# Tuning a minibinder against a Veillonella Panacea domain protein

The starting design is a 64-residue minibinder that lays its first strand alongside a strand of the target, an antitoxin SocA-like Panacea domain-containing protein from Veillonella.

Target sequence: MAKAIDVAKFFIEIVANSPNEDAITNLRLNKLLYFAQAGSVSSLGYTLIEEDFEAWDLGPVVKSVYKTFKEYGRNGIVNQSFDRQALTKDEQLYLLDILRKYSTMSTSSLVNKSHEKGTPWYEVYYSTEDKIIPKHRITEYYGHIETVDKFTLPFTEKDFVGTRDESNHLVLPQEYDYAE

Starting binder: VRRGERPLHTVLFRADGHLITAEIFREGDRLAVLLSIDDGRPFRVPEPFAEEVIAIARRVLRRR

A model of the two together, with the target as the first chain:
Amino acid sequence: MAKAIDVAKFFIEIVANSPNEDAITNLRLNKLLYFAQAGSVSSLGYTLIEEDFEAWDLGPVVKSVYKTFKEYGRNGIVNQSFDRQALTKDEQLYLLDILRKYSTMSTSSLVNKSHEKGTPWYEVYYSTEDKIIPKHRITEYYGHIETVDKFTLPFTEKDFVGTRDESNHLVLPQEYDYAE
Amino acid sequence: VRRGERPLHTVLFRADGHLITAEIFREGDRLAVLLSIDDGRPFRVPEPFAEEVIAIARRVLRRR
Repeated sequence: MAKAIDVAKFFIEIVANSPNEDAITNLRLNKLLYFAQAGSVSSLGYTLIEEDFEAWDLGPVVKSVYKTFKEYGRNGIVNQSFDRQALTKDEQLYLLDILRKYSTMSTSSLVNKSHEKGTPWYEVYYSTEDKIIPKHRITEYYGHIETVDKFTLPFTEKDFVGTRDESNHLVLPQEYDYAE
Repeated sequence: VRRGERPLHTVLFRADGHLITAEIFREGDRLAVLLSIDDGRPFRVPEPFAEEVIAIARRVLRRR
């Protein structure tokens, strides 16, 4: 298992270092943590995140992570780096797959997905006095529903066709200069 | 990789009818790789795949 803060810092650092992506907010961060937990047994074979999620109005939250980044309000979180020794290589690969899967979904769509009737959040939020969402409910509910495709390289060396020069112009290998 | 940073190398591949652009950047003492497929958004390549792309790039750039 990993600490939620170490997973959170992984997401923050990777998103901050990706071109054309806005910095991750505290709200979005907690939804990504939740779906990383949700898919972890299917992809890693074990529950990833040590801490429990709580059922809050805007979806599942790890309280310690929320408090750590509360100062950012609604703004993107910056200047965080994850501890390379706190996450295994398999965990880091899995978290990149999580980022890739959910990158096209808005924060509101992630919230809505966590709120659907019959979800662990829904059951706890509407039917218990305690806001703790048991880990086993998350992993059992999502186990075969929230599968994450593993990254594979979409090419081999044989697929090489050229480079771009310092002026961003296409440079073809010499053997292709006379193919026309 | 910082917004607007220029790559050290840009290497192109054609696979399954797509143009795949691999951009190699320096991040401190390490190299990072971003891929894009056609007009899609660049995304970070995870290790060890980034190391594989860098190795390919070294081989194809050496042929020049």

Binder residues 10, 12 and 14 form backbone hydrogen bonds with the target segment from Asp159 to Arg164. The binder's sheet and helix gather around target Phe151, Leu153, Pro154, Phe155 and Phe160, while the loop before the helix reaches target Ile14 and Leu96.

All structures and binding effects here come from computation, with none measured experimentally. Each candidate mutates the current lead, meaning the best binder so far.

## 1. Val11Leu/Asp39Gly/Phe49Ile

Binder Val11 touches target Phe160, Asp39 has no lasting contact, and Phe49 lies against target Phe151, Thr152 and Leu153. Predicted binding is essentially unchanged, so the starting design stays.

Leu11 still meets target Phe160, while Ile49 touches target Leu93 and Phe151 in a shifted pose. Gains and losses may be cancelling.

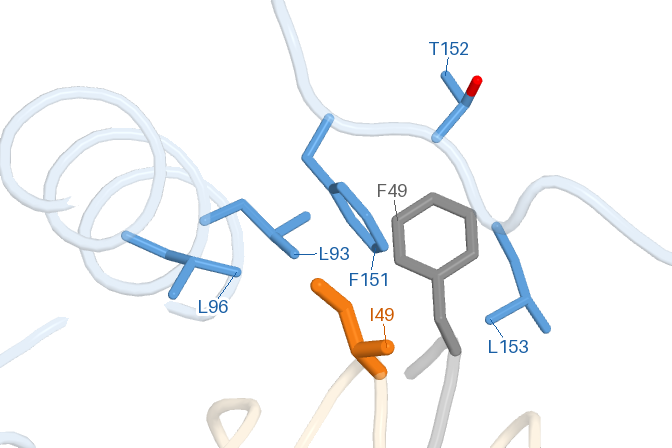
Phe49Ile near target Leu93, Phe151 and Leu153, with the old side chain gray, the new one orange and target residues blue. Here and below, any dashes link polar atoms that lie close in one sampled model; the text goes by what most predictions agree on, which may be fewer bonds.

## 2. Leu12Lys/Phe13Asn/Arg14Tyr

Binder Leu12 pairs through its backbone with target Val161 and Gly162, as Arg14 does with target Asp159. Between them, Phe13 contacts target Phe155, Asp159 and Phe160. This candidate ranks far lower.

No reliable bound arrangement emerges. Removing two hydrophobic side chains probably undermines the paired strand, and asparagine is also a poor strand former.

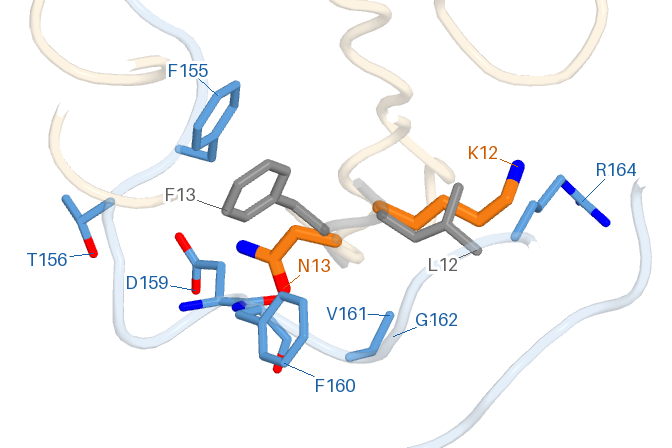
Leu12Lys and Phe13Asn overlaid on the earlier pose, beside target Phe155, Phe160 and Arg164.

## 3. Arg3Lys

Binder Arg3 sits in a loop with no persistent target partner. The prediction is about level, and the mutation is not kept.

Lysine finds no partner either, as seems reasonable for a swap that preserves charge outside the interface.

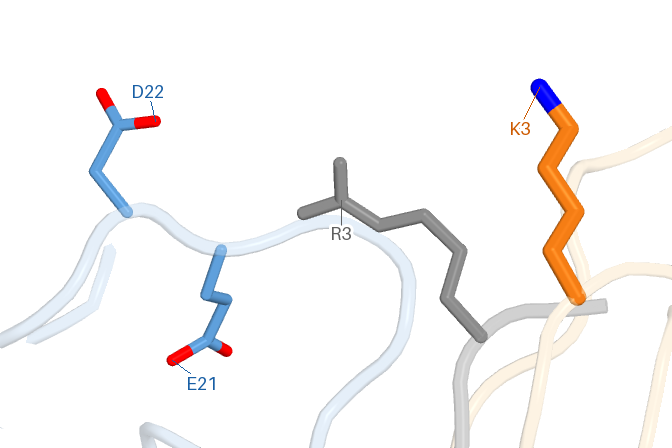
Arg3Lys with target Glu21 and Asp22.

## 4. Phe13Ala

This mutation removes just the binder ring that meets target Phe155, Asp159 and Phe160. Predicted binding is reduced.

The binder's placement becomes uncertain. Alanine can make the same backbone hydrogen bonds, so the loss suggests that strand pairing needs support from side-chain packing.

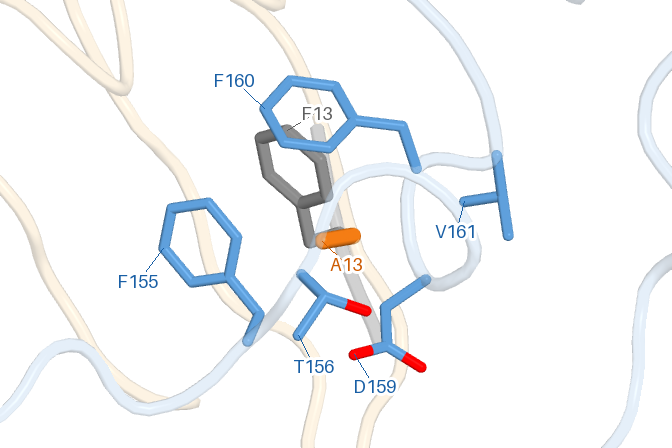
Phe13Ala beside target Phe155, Asp159 and Phe160.

## 5. Glu47Asp/Phe49Gln/Val53Ser

In the binder helix, Glu47 has no regular partner, Phe49 covers target residues 151 to 153, and Val53 touches target Leu153 and Phe155. The predicted effect is strongly negative.

There is no dependable pose to inspect. Glutamine and serine would put polar groups against a greasy surface, likely giving up bonds to water for little return.

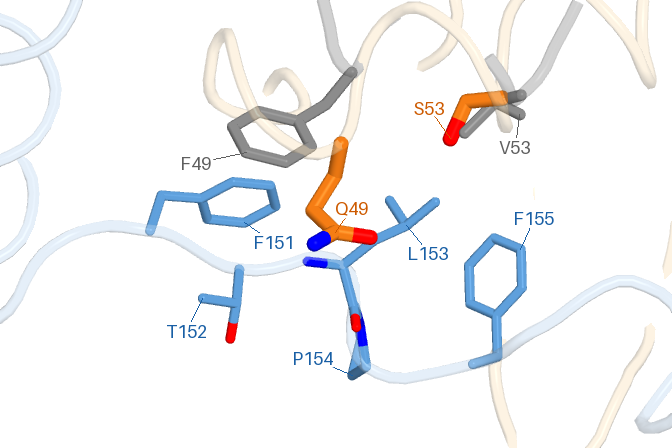
Phe49Gln and Val53Ser placed on the earlier pose, with target Phe151, Leu153 and Phe155.

## 6. Phe43Leu/Arg44Tyr/Val45Leu

In the binder loop, Phe43 and Val45 both touch target Phe151, and Arg44 rests against target Ile14. The candidate comes out far ahead in the prediction and becomes the current lead.

Both leucines retain target Phe151, and Leu43 adds target Leu96. Tyr44 spreads across target Ile14, Asn17 and Ser18, with a backbone hydrogen bond to the last. Nearby, binder Pro46 gains target Phe10. The loop seems to fit the target's helices better, though the three contributions cannot be separated here.

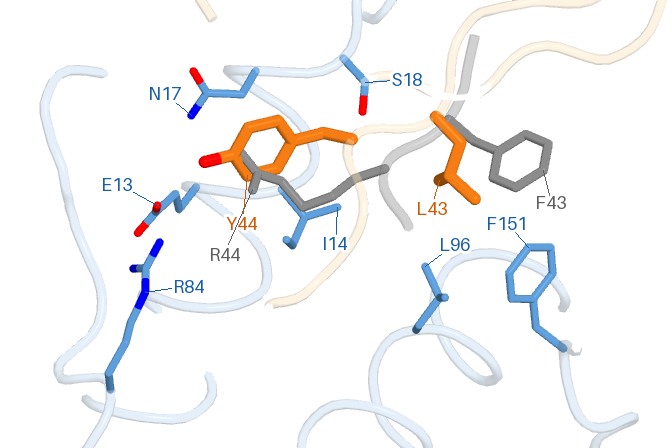
Arg44Tyr and Phe43Leu among target Ile14, Asn17, Ser18, Leu96 and Phe151.

## 7. Val11Leu

Binder Val11, next to target Phe160, now grows by one carbon with nothing else changed. The result ranks lower.

Leucine keeps that contact, but binder Val53 and Ile56 lose target Phe155, and binder Glu51 loses its salt bridge to target Lys89. The larger side chain may nudge the helix out of position.

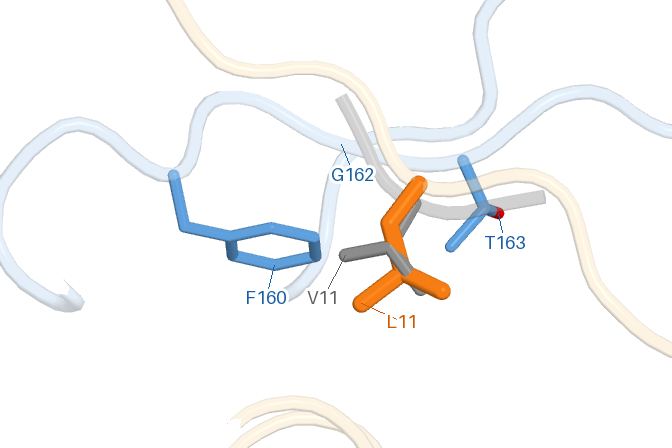
Val11Leu with target Phe160, Gly162 and Thr163.

## 8. Leu12Glu/Pro46Ser/Glu51Asp

Binder Leu12 lies over target Gly162 and Arg164, Pro46 meets target Phe10 and Leu96, and Glu51 pairs with target Lys89. Together the mutations are expected to reduce affinity sharply.

The modelled complex is unreliable. Two nonpolar contacts turn polar and a salt-bridging side chain shortens, so any of the three could contribute.

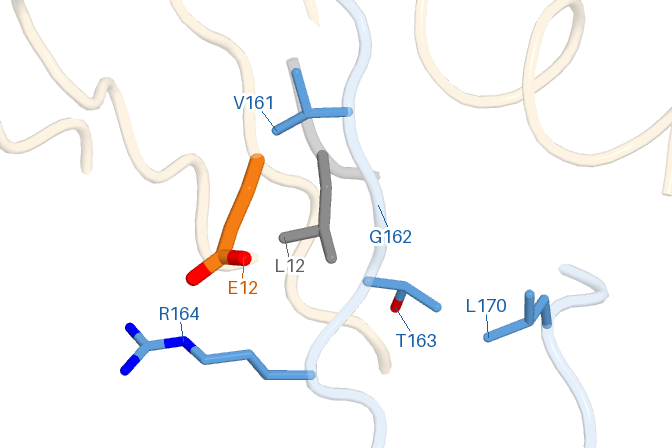
Leu12Glu near target Gly162, Arg164 and Leu170.

## 9. Tyr44Glu

Glutamate replaces the binder tyrosine spanning target Ile14, Asn17 and Ser18. Predicted binding is greatly reduced.

This single change leaves no convincing pose, marking position 44 as sensitive. Glutamate lacks the ring's broad surface, and its charge may be unwelcome near target Glu13.

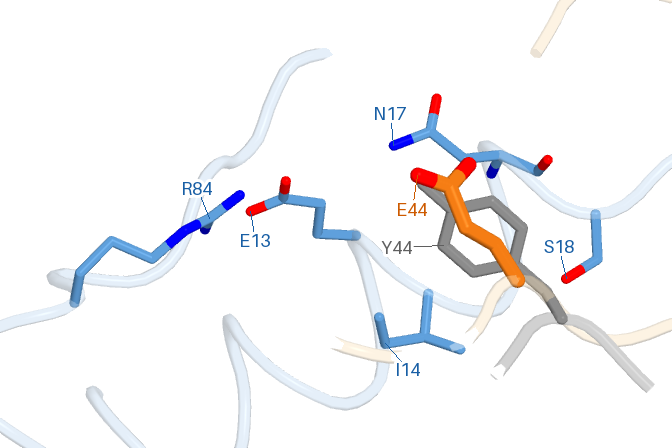
Tyr44Glu beside target Glu13, Ile14, Asn17 and Ser18.

## 10. Leu35Ile/Leu45Lys/Ile56Met

Binder Leu35 contacts target Pro154 and Phe155, Leu45 contacts target Phe151, and Ile56 contacts target Phe155 and Glu157. This combination falls far behind in the prediction.

Its position on the target is unresolved. A lysine charge in a hydrophobic patch is a plausible cause, although both other mutations alter the packing around target Phe155.

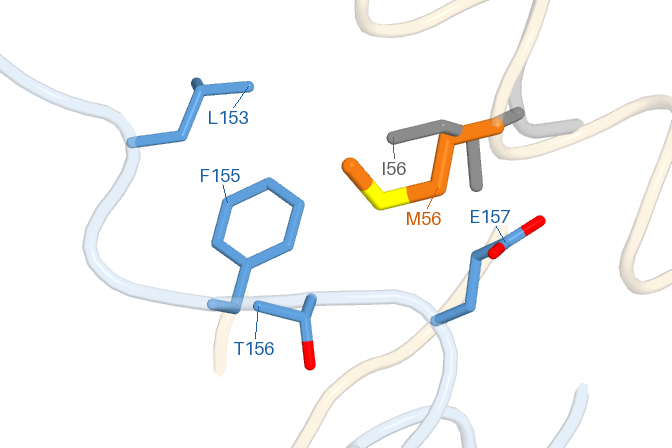
Ile56Met with target Leu153, Phe155 and Glu157.

## 11. Val1Ala

The binder's first residue makes a backbone hydrogen bond to target Asn17. With alanine there, predicted binding is improved, and this becomes the current lead.

Ala1 rests against the same asparagine without that hydrogen bond. So small a contact change does not readily explain the gain.

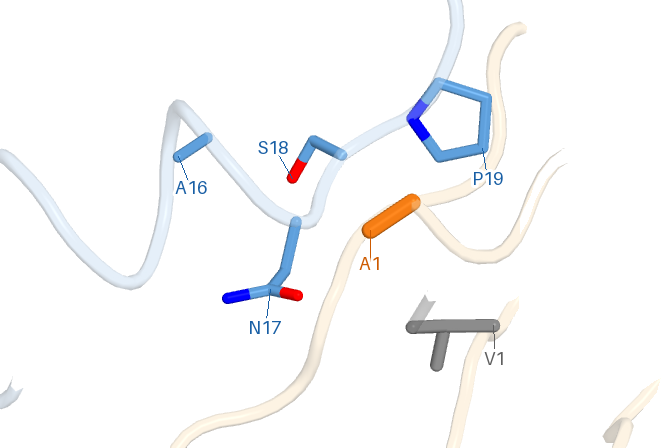
Val1Ala near target Asn17 and Ser18, with the old binder overlaid on the new pose.

## 12. Ala1Val/Tyr44Arg/Leu45Val

Three binder residues revert: Ala1 beside target Asn17, Tyr44 across target Ile14, Asn17 and Ser18, and Leu45 at target Phe151. The candidate ranks much lower.

It cannot be placed with confidence. Only Leu43 now differs from the start, which suggests that the loop's earlier gain needs Tyr44, Leu45 or both.

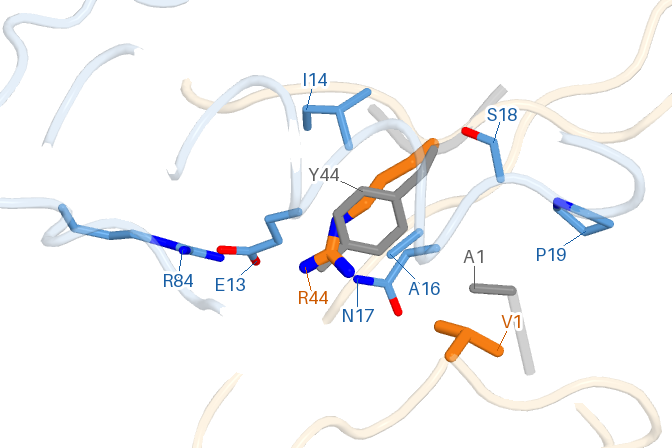
Tyr44Arg and Ala1Val superimposed on the earlier pose, near target Ile14, Asn17 and Ser18.

## 13. Arg6Leu/Arg41Met/Pro46Ala

Binder Arg6 has no consistent contact, Arg41 bonds to the backbone of target Asn20 and forms a salt bridge with target Glu21, and Pro46 touches target Phe10 and Leu96. A large negative effect is predicted.

No clear binding mode remains. Methionine cannot replace arginine's polar interactions, and losing proline may loosen the loop.

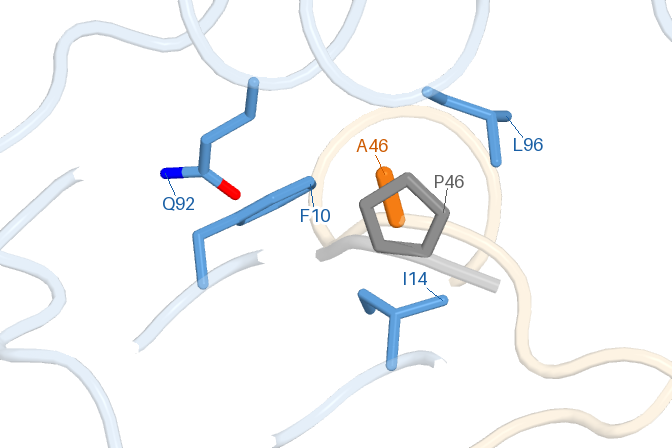
Pro46Ala laid over the earlier pose, with target Phe10, Ile14 and Leu96.

## 14. Phe13Leu/Tyr44Phe/Leu61Ile

Binder Phe13 sits against target Phe155, Asp159 and Phe160, and Tyr44 against target Ile14, Asn17 and Ser18. Binder Leu61 only grazes target Thr163, Pro173 and Tyr176. The set is expected to reduce affinity.

Leu13 keeps the same partners, and Ile61 settles against target Thr163 and Tyr176. Phe44 retains the backbone hydrogen bond but loses target Ile14. Either the missing hydroxyl at 44 or the smaller surface at 13 could be responsible.

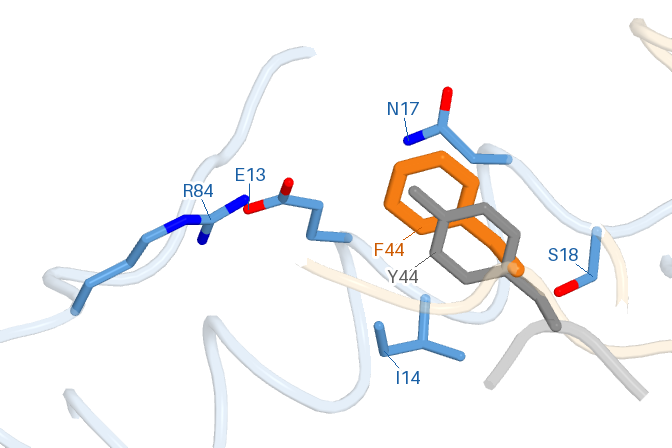
Tyr44Phe with target Ile14, Asn17 and Ser18.

## 15. Phe13Trp/Tyr44Asn/Arg62Tyr

The same two binder aromatics change, Phe13 by target Phe155 and Phe160 and Tyr44 by target Ile14, along with Arg62, which has no stable contact. This candidate comes out far behind in the prediction.

Trp13 holds the existing contacts, and Tyr62 adds none. Asn44 keeps target Asn17 and the backbone bond to target Ser18 but misses target Ile14. That bond alone appears insufficient, though tryptophan's bulk may also cost something.

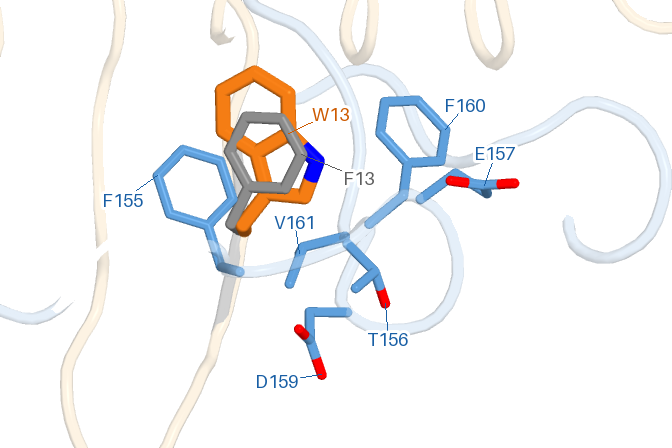
Phe13Trp beside target Phe155, Asp159 and Phe160, with the old binder placed on the new pose.

## 16. Val11Leu

Binder Val11, still touching target Phe160, becomes leucine in the lead carrying Ala1. Predicted binding is reduced.

As in candidate 7, the direct contact survives while binder Val53 loses target Phe155. The repetition supports an indirect effect on helix packing.

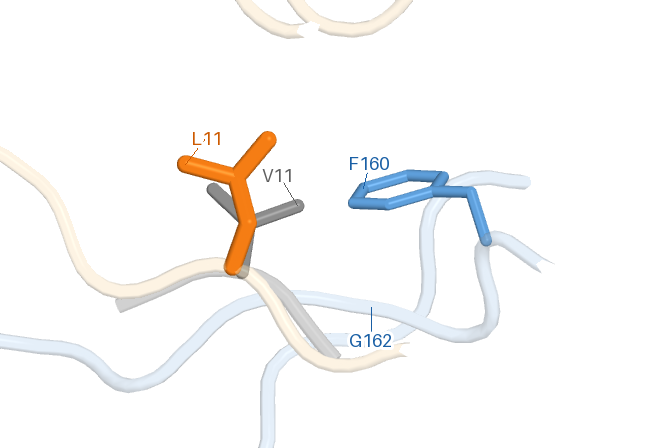
Val11Leu next to target Phe160 and Gly162.

## 17. His9Tyr/Leu43Phe/Tyr44Glu

Binder His9 has no sustained contact, Leu43 bridges target Leu96 and Phe151, and Tyr44 covers target Ile14, Asn17 and Ser18. The variant ranks far lower.

Its pose is undetermined. Tyr44Glu alone caused a large drop in candidate 9 and could account for this one, so little can be inferred about its companions.

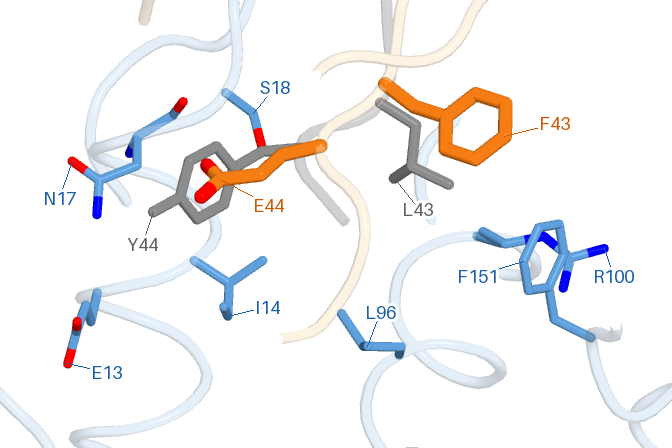
Tyr44Glu and Leu43Phe among target Ile14, Asn17, Leu96 and Phe151.

## 18. Ala1Val/Val11Leu/Phe49Ile

Binder Ala1 touches target Asn17, and Val11 touches target Phe160. Binder Phe49 now reaches target Leu93 and Leu96 as well as residues 151 to 153. The predicted effect is positive, and all three mutations are kept.

Val1 just brushes target Asn17, Leu11 retains its partner, and Ile49 contacts only target Phe151 and Leu153. Binder Leu43 trades target Phe151 for Arg100, and binder Glu52 gains a salt bridge to target Lys89.

This sequence differs from the lower-ranked candidate 7 only by Phe49Ile, so isoleucine earns the credit in this background. Perhaps its smaller size lets the helix accommodate Leu11, which would also fit the level result of candidate 1.

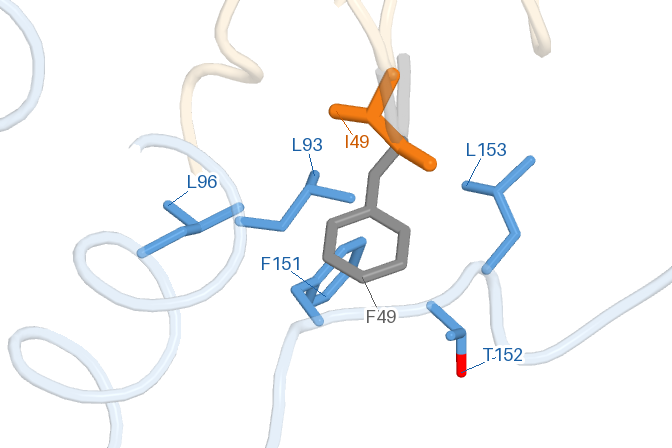
Phe49Ile with target Leu93, Leu96, Phe151 and Leu153.

## The final design and what the target wants

Candidate 18 is the best overall and ranks far above the start, from which it differs by Val11Leu/Phe43Leu/Arg44Tyr/Val45Leu/Phe49Ile. Its interface is predicted with confidence.

Final binder: VRRGERPLHTLLFRADGHLITAEIFREGDRLAVLLSIDDGRPLYLPEPIAEEVIAIARRVLRRR

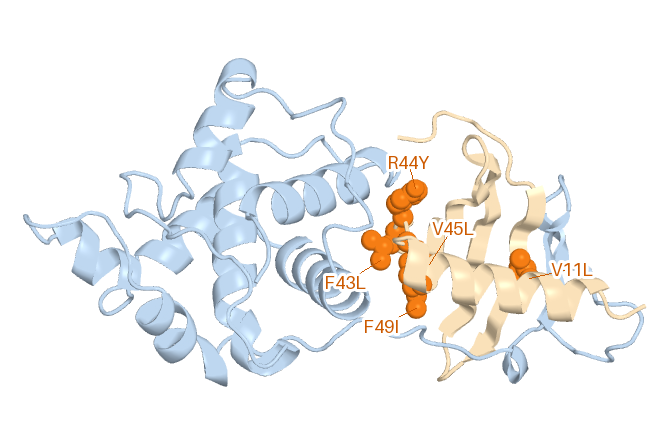
The final complex, with the target pale blue, the binder pale orange and side chains that differ from the start as orange spheres.

The predictions favor a binder strand whose residues 10, 12 and 14 pair with target Asp159 to Arg164, backed by hydrophobic side chains. Binder Phe13 is the best-supported choice against target Phe155 and Phe160, with leucine retained at 12.

In the binder loop, they favor Leu43, Tyr44, Leu45 and Pro46, which link the target's helices to its Phe151. Every candidate that replaces Tyr44 ranks lower. Along the binder helix, aliphatic Ile49, Val53 and Ile56 suit target Phe151, Leu153 and Phe155, while binder Arg41, Glu47, Glu52 and Arg59 supply modelled salt bridges around that core.

The predictions argue against alanine at binder position 13, glutamate at 44, and combinations that put polar groups on the hydrophobic face. Size preferences depend on context: leucine at 11 ranks lower alone and comes out ahead only alongside Ile49.